# Editing a nanobody against an Immunity protein 63 domain-containing protein

The target is an Immunity protein 63 domain-containing protein from Streptomycetaceae, possibly a single domain of it: MALEVSPELREILREPFGGGEGNPGFSFREIEFIIADRKLLLVGVAKISYQGSDETWRIPLSFEEEDYRAALASSPRPALEWFAMVVRENVIEWWHTRRLEPNMPFPARRLA

The starting binder is a nanobody, numbered sequentially rather than by an antibody scheme: EVQLVESGGGLVQAGGSLRLSCVASGIYDEDAYLAWYRQPPGNERDWVATIYDVTTIYADSVKGRFTVSRDNAKNTLYLQMNSLEPEDTATYYCWDFDRLIWGQGTLVTVSS

Folding the sequences together gives this model.
């Protein structure tokens, strides 16, 4: 069975983020969640707005399924907010370094 | 405008095989993120398999029985389905995540 990603997590992640001093604005246009080989794979199509320019990127992140399930079982809403924060931090860090981050199973790809 | 057209569905006996095709009107490249999903009658759409570059990932329920592949020269994504079970009965959709495009679907019915 594919992980039933709660609608709440999807809603949290669709909220725009970033846009502070020195950071671009980010928003996910689409997010795919799948489980394979005991990993939760999140793949997002993100719009990145910086200094009047827009880019669209496919950005993958991978997490241990067991850790995600254990967090949800103990504290569902705080776990969702925590995962969303981790996702956002990884996306922002990737943007600044433009290299493969530890939780990226394959490189991000510019789509537009 | 890119469109995806699935074909190859039909009625098959349990234990049989089918090969589904998904033809794109645009060009696939090696790092396109393409997937198969299926929607069993009365249920939500479930992830089946993903291919990007040379990497393939499968849902646990189909691993070892289904093989995803692609022919970029023909802009075609394939799903080879072997050892079919009644639980594989569904409408199968191809998904181009990068372009956010679904195909129209092809029905697979597996009878005992």
């Amino acid at each position: 069975m594919a992980l039933e990603v709660s609608p709440e997590l999807r809603e949290i992640l669709r909220e725009p983020f970033g846009g502070g001093e020195g950071n671009p604005g980010f928003s996910f246009r689409e997010i795919e969640f799948i489980i394979a080989d005991r990993k939760l794979l999140l793949v997002g199509v993100a719009k990145i707005s910086y200094q009047g320019s827009d880019e669209t990127w496919r950005i993958p992140l991978s997490f241990e399924e067991e850790d995600y399930r254990a967090a949800l079982a103990s504290s569902p809403r705080p776990a969702l907010e925590w995962f969303a924060m981790v996702v956002r931090e990884n996306v922002i860090e990737w943007w600044h370094t433009r290299r493969l981050e530890p939780n990226m199973p394959f490189p991000a790809r510019r789509l537009a | 405008e890119v469109q995806l057209v699935e074909s190859g569905g039909g009625l098959v006996q349990a234990g049989g095989s089918l090969r589904l095709s998904c033809v794109a009107s645009g060009i696939y490249d090696e790092d396109a993120y393409l997937a198969w999903y299926r929607q069993p009658p009365g249920n939500e759409r479930d992830w089946v398999a993903t291919i990007y570059d040379v990497t393939t990932i499968y849902a646990d329920s189909v691993k070892g029985r289904f093989t995803v592949s692609r022919d970029n020269a023909k802009n075609t994504l394939y799903l080879q389905m072997n050892s079919l079970e009644p639980e594989d009965t569904a409408t199968y959709y191809c998904w181009d995540f990068d372009r956010l495009i679904w195909g129209q679907g092809t029905l697979v019915t597996v009878s005992s």

All structures and outcomes described here are computed predictions, not laboratory measurements.

## Trial 1

Problem: The template, meaning the best design so far, is the starting nanobody. What does I57L, in CDR2, do to it?

Solution: The edit comes out ahead in the prediction. Binder I57 only grazes target A36 and L41, whereas leucine rests against A36. The two side chains are equal in size, so the gain probably comes from shape, with leucine branching farther from the backbone. I57L enters the template.

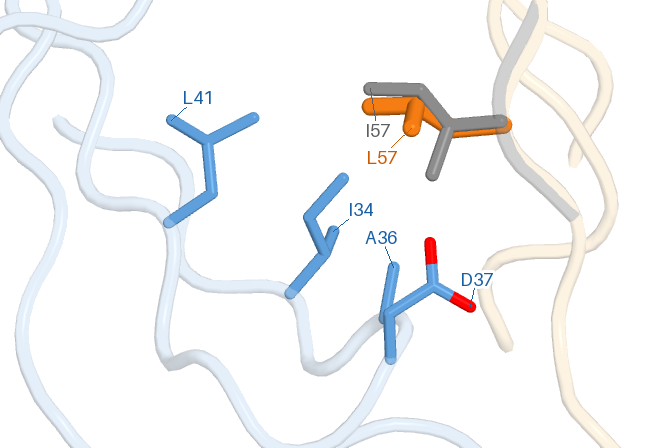
I57L, with the old side chain in gray, the new one in orange and target I34, A36, D37 and L41 in blue. These views use one predicted model apiece and draw its polar contacts as dashes; a bond that most other predictions lack is treated as absent in the text.

## Trial 2

Problem: How does the binder fare with D29L in CDR1, plus T50P and L57N in CDR2?

Solution: The combination is predicted to be very damaging, and no reliable binding arrangement emerges. In the template, binder D29 forms a salt bridge with target R109, T50 brushes target I34, and L57 lies against target A36. Losing a charge, constraining the backbone with proline or making a nonpolar contact polar could each hurt, but their effects cannot be separated here.

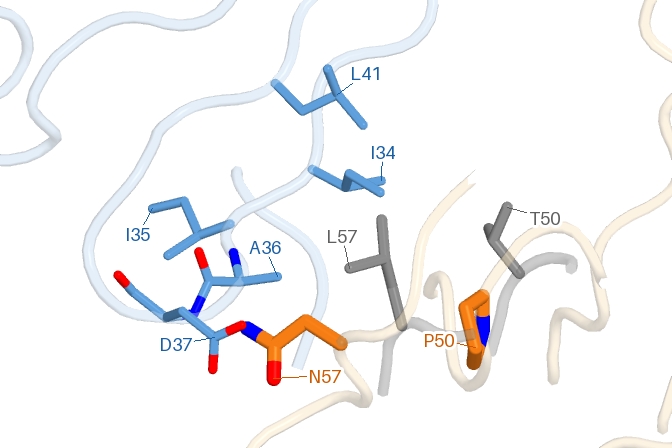
L57N and T50P, overlaid on the template's pose, near target I34, A36 and L41.

## Trial 3

Problem: A32W puts a large aromatic side chain into CDR1. What is the result?

Solution: It comes out behind in the prediction. Binder A32 makes only glancing contact with target R58 and R109, and tryptophan merely skims R109. The added bulk brings no real packing and may be awkward for the loop to accommodate.

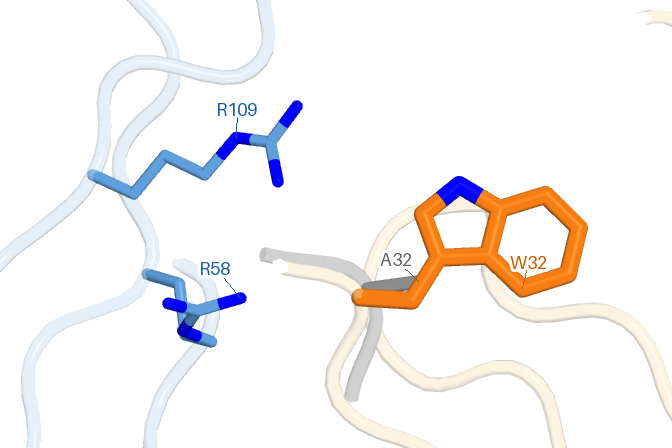
A32W beside target R58 and R109.

## Trial 4

Problem: What happens when Y33K, Y52V and L100N change all three CDRs together?

Solution: This variant falls far behind in the prediction and cannot be placed on the target with confidence. Binder Y33 normally hydrogen-bonds to target E32 and fits among E32, V43, R58 and F106. Binder Y52 also meets target F106, and binder L100 meets target E30. Losing the well-connected Y33 ring is a plausible cause, though no single edit can be blamed.

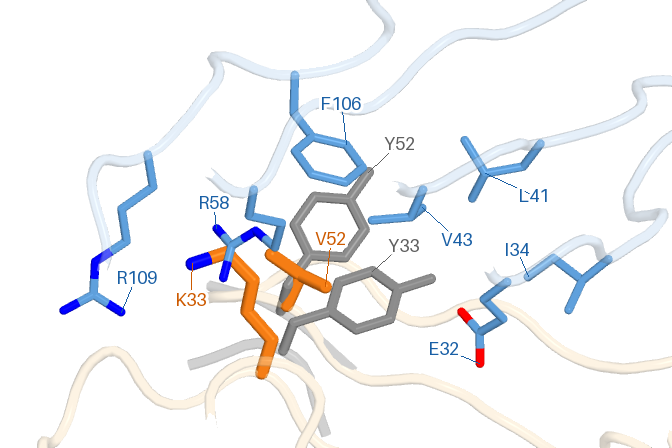
Y33K and Y52V, superimposed on the template's pose, with target E32, V43, R58 and F106.

## Trial 5

Problem: D98N turns a CDR3 acid into its amide. How does this compare with the template?

Solution: The edit is predicted to be severely damaging, leaving the binding geometry uncertain. Binder D98 forms salt bridges with target R58 and R109 and sits against R58 and L111. Asparagine has nearly the same shape but is neutral, which suggests that the negative charge between these arginines matters greatly.

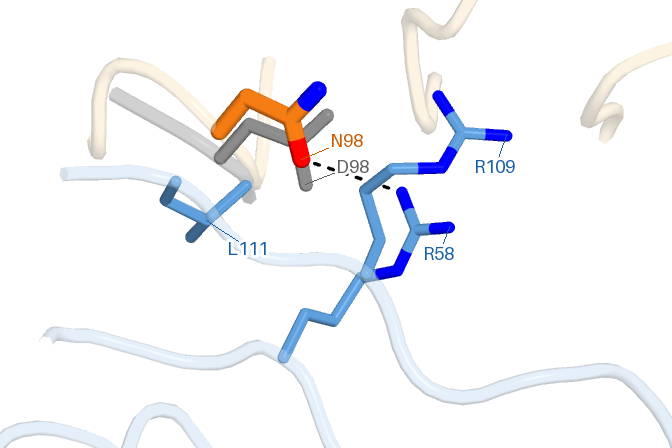
D98N with target R58, R109 and L111.

## Trial 6

Problem: What is the effect of D29M, made alone in CDR1?

Solution: The variant comes out far behind in the prediction. The salt bridge to target R109 disappears, and methionine finds no lasting contact. Nearby, binder D31 loses its backbone hydrogen bond to target R58 and its packing against R109. The D29 charge therefore seems to help hold this stretch of CDR1 on the target, which is also consistent with trial 2.

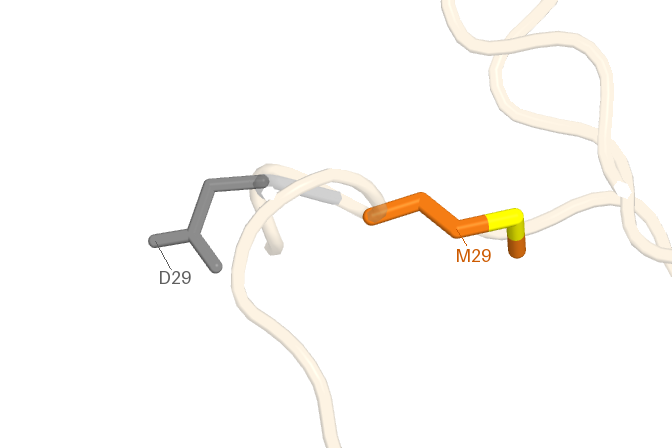
D29M, with the old binder laid onto the new pose and no target residue near enough to draw.

## Trial 7

Problem: How does the binder respond to D31N, an acid-to-amide edit in CDR1?

Solution: D31N is predicted to be damaging. Asparagine keeps the backbone hydrogen bond to target R58 and the packing against target R109, but the backbone hydrogen bond to R109 is gone. A neutral side chain is probably less suited than an acid to this positively charged patch.

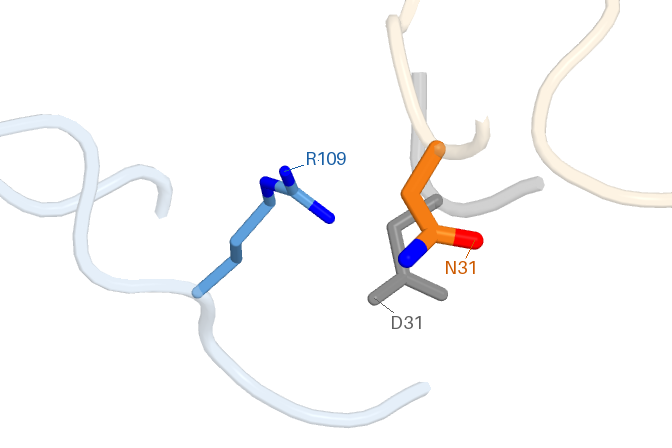
D31N next to target R109.

## Trial 8

Problem: What follows from placing tryptophan in CDR3 through D98W?

Solution: The prediction puts it far behind the template, with no dependable pose. Tryptophan cannot reproduce the salt bridges from binder D98 to target R58 and R109. Any extra packing it might offer target L111 apparently does not compensate, and its bulk may crowd the site.

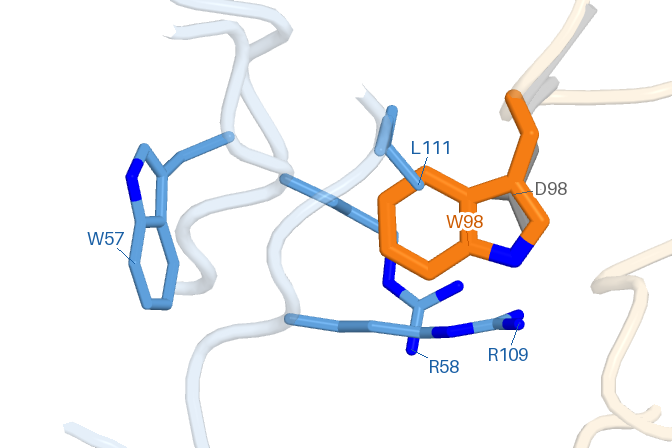
D98W, overlaid on the template's pose, among target W57, R58, R109 and L111.

## Trial 9

Problem: Y52R in CDR2 is combined with F97L and D98K in CDR3. Where does the variant land?

Solution: It lands far behind in the prediction, without a convincing bound structure. In the template, binder Y52 contacts target F106, and binder F97 covers target E32, V43, G44, V45 and R58. D98K puts a positive charge where an acid pairs with the target's arginines. Trials 5 and 8 make that a likely culprit, but the other edits are not tested separately here.

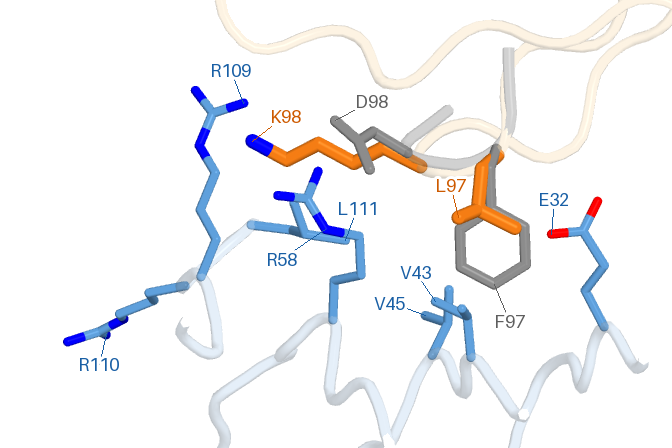
F97L and D98K, placed on the template's pose, with target E32, V43, V45, R58 and R109.

## Trial 10

Problem: L100G removes a side chain from CDR3. What is the outcome?

Solution: The edit is predicted to be tolerated, finishing about level with the template. Leucine leans on target E30, which glycine hardly reaches, but binder W95 now settles against target E30 and E32. At target R109, binder D31 trades a backbone hydrogen bond for a salt bridge, while binder D98 loses its bridge. These shifts may cancel out. The template keeps L100.

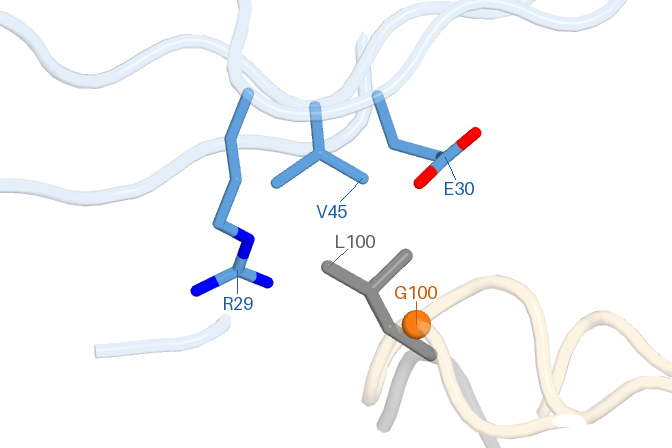
L100G near target R29, E30 and V45.

## Trial 11

Problem: D98E lengthens a CDR3 acid by one carbon. How does it fare?

Solution: It is predicted to be highly damaging. Glutamate still forms salt bridges with target R58 and R109 and still contacts L111, while its other packing moves from R58 to R109. These contacts do not explain so large a loss. One inference is that the site needs aspartate's short reach as well as its charge.

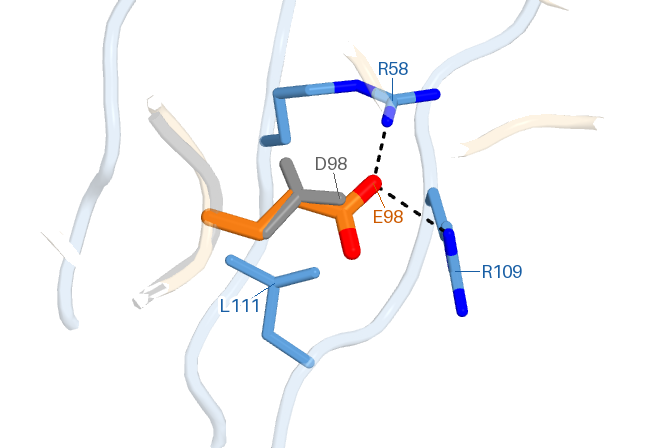
D98E with target R58, R109 and L111.

## Trial 12

Problem: What does L100K, in CDR3, do to the design?

Solution: The design drops far behind in the prediction, and its placement becomes unreliable. Binder L100 lies against target E30, which might seem a good partner for lysine, but target R29 is also close. Since glycine is tolerated, the trouble probably comes from what lysine adds, perhaps its positive charge, rather than from losing leucine.

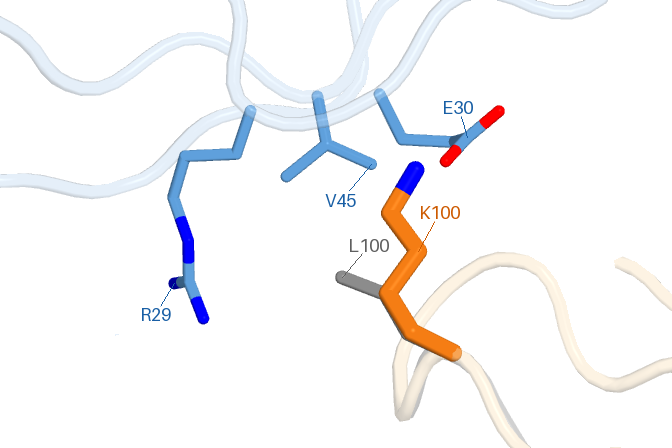
L100K, superimposed on the template's pose, beside target R29, E30 and V45.

## Trial 13

Problem: Y33W exchanges one aromatic side chain for another in CDR1. What is the effect?

Solution: Tryptophan comes out behind in the prediction. It retains the hydrogen bond to target E32 and contact with V43, R58 and F106, but packs against L41 in place of E32. Binder W47 loses its contact with target A36. At target R109, binder D29 gains packing, and binder D31 swaps a backbone hydrogen bond for a salt bridge. The larger ring may be nudging the surrounding interface out of its preferred fit.

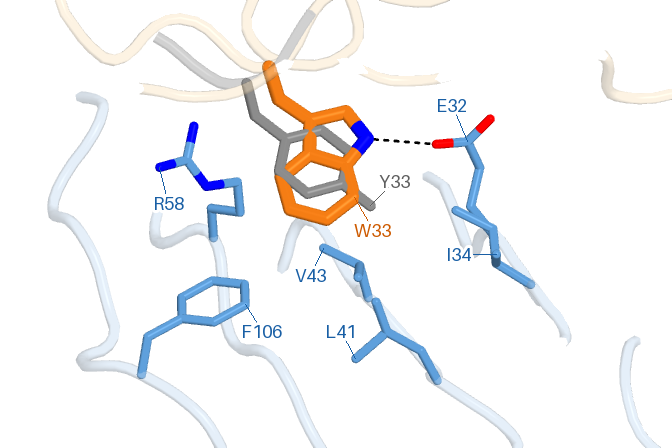
Y33W among target E32, L41, V43, R58 and F106.

## Trial 14

Problem: How does F97E, in CDR3, compare with the template?

Solution: The edit is predicted to be very damaging, and no trustworthy pose remains. Binder F97 spreads across target V43, G44 and V45, as well as E32 and R58. Glutamate could in principle pair with that arginine, but it would probably bury a charge against the valines and beside another acid.

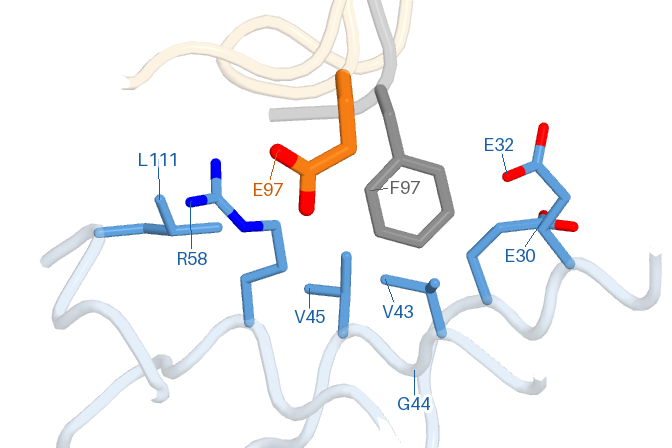
F97E, overlaid on the template's pose, with target E30, E32, V43, V45 and R58.

## Trial 15

Problem: What happens when D31E in CDR1 joins F97L and L100I in CDR3?

Solution: Together they are predicted to be advantageous. Binder E31 keeps the backbone hydrogen bonds to target R58 and R109 and adds a salt bridge with R109. Binder L97 covers much the same patch as phenylalanine, giving up target G44 and reaching E30. Binder I100 contacts target R29 as well as E30, and binder W95 also comes against target E30.

Each edit preserves its position's chemistry while changing the shape, which may refine the fit, though none can take the credit alone. All three enter the template.

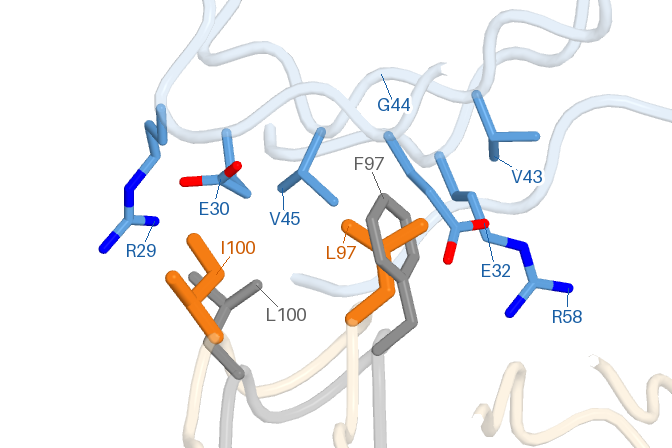
F97L and L100I with target R29, E30, E32, V43, V45 and R58.

## Trial 16

Problem: Y52V is now made on its own in CDR2. What is the result?

Solution: Valine comes out ahead in the prediction. Both side chains rest against target F106, so the contacts do not reveal why; a compact nonpolar group may simply fit more easily. This edit was also part of trial 4, which shows that a poor combination need not rule out each of its members. Y52V is carried forward.

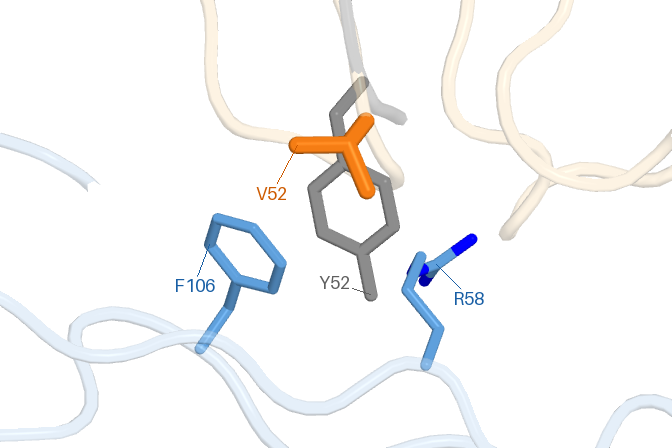
Y52V near target R58 and F106.

## Trial 17

Problem: How does the binder respond to L97P in CDR3?

Solution: Proline is predicted to be severely damaging. Leucine fits against target E30, E32, V43, V45 and R58, whereas proline only grazes E32 and V45. Binder W95 also loses its hydrogen bond to target E32, binder D98 its salt bridge with target R109, and binder I100 its contact with target R29. Farther away, binder D60 ends up near the like-charged target D37. Proline probably both leaves the nonpolar patch uncovered and distorts the loop.

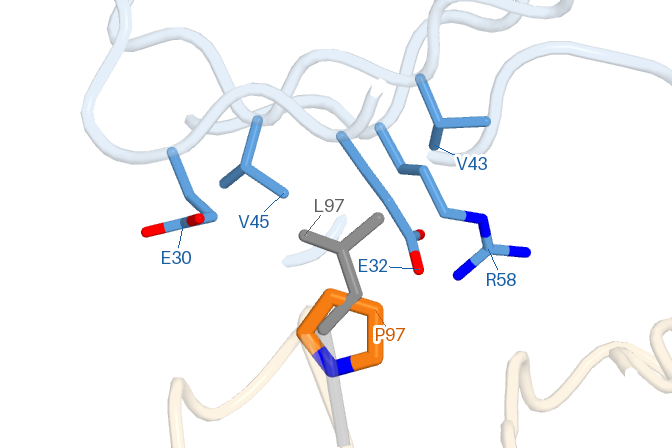
L97P with target E30, E32, V43, V45 and R58.

## Trial 18

Problem: E31D restores the original residue at this CDR1 position. What follows?

Solution: The reversal is predicted to be tolerated, with essentially no change. Either acid makes a backbone hydrogen bond to target R58, and both packs against and forms a salt bridge with R109. Length seems unimportant here, hinting that the gain in trial 15 owes more to the CDR3 edits. The template retains E31.

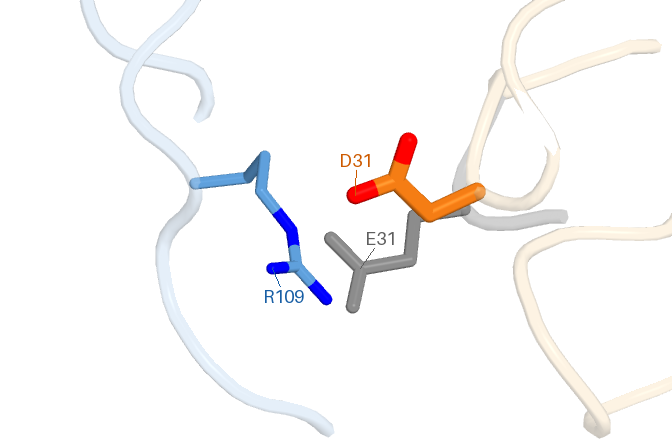
E31D beside target R109.

## What the target wants from a binder

The best design is the one from trial 16, which carries D31E, Y52V, I57L, F97L and L100I and comes out far ahead of the start, with a confidently predicted interface: EVQLVESGGGLVQAGGSLRLSCVASGIYDEEAYLAWYRQPPGNERDWVATIVDVTTLYADSVKGRFTVSRDNAKNTLYLQMNSLEPEDTATYYCWDLDRIIWGQGTLVTVSS

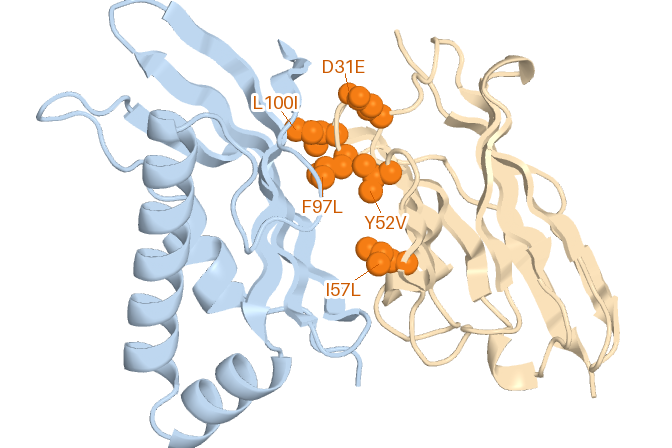
The final complex, with the target in pale blue, the binder in pale orange and side chains that differ from the start as orange spheres.

The predictions favor acidic binder residues facing target R58 and R109. Binder position 98 appears to need aspartate specifically, since even glutamate fares very badly. Aspartate is also favored at position 29, while position 31 accepts either acid.

Across the target's strands, the predictions favor tyrosine at binder position 33, combining a hydrogen bond to target E32 with broad packing, and a hydrophobic residue such as leucine at 97 over target V43 and V45. Around these, they favor valine at binder position 52 against target F106 and leucine at 57 against target A36. Binder position 100 is more permissive, accepting leucine, isoleucine or glycine. Binder Y37 and W95 hydrogen-bond to target E32, binder W47 covers target I34 and A36, and binder K63 pairs with target D37, although no trial tests these positions.

The predictions argue against neutralizing the binder's acids near the arginines, placing tryptophan at 32 or 33, putting glutamate or proline at 97, and introducing lysine at 100.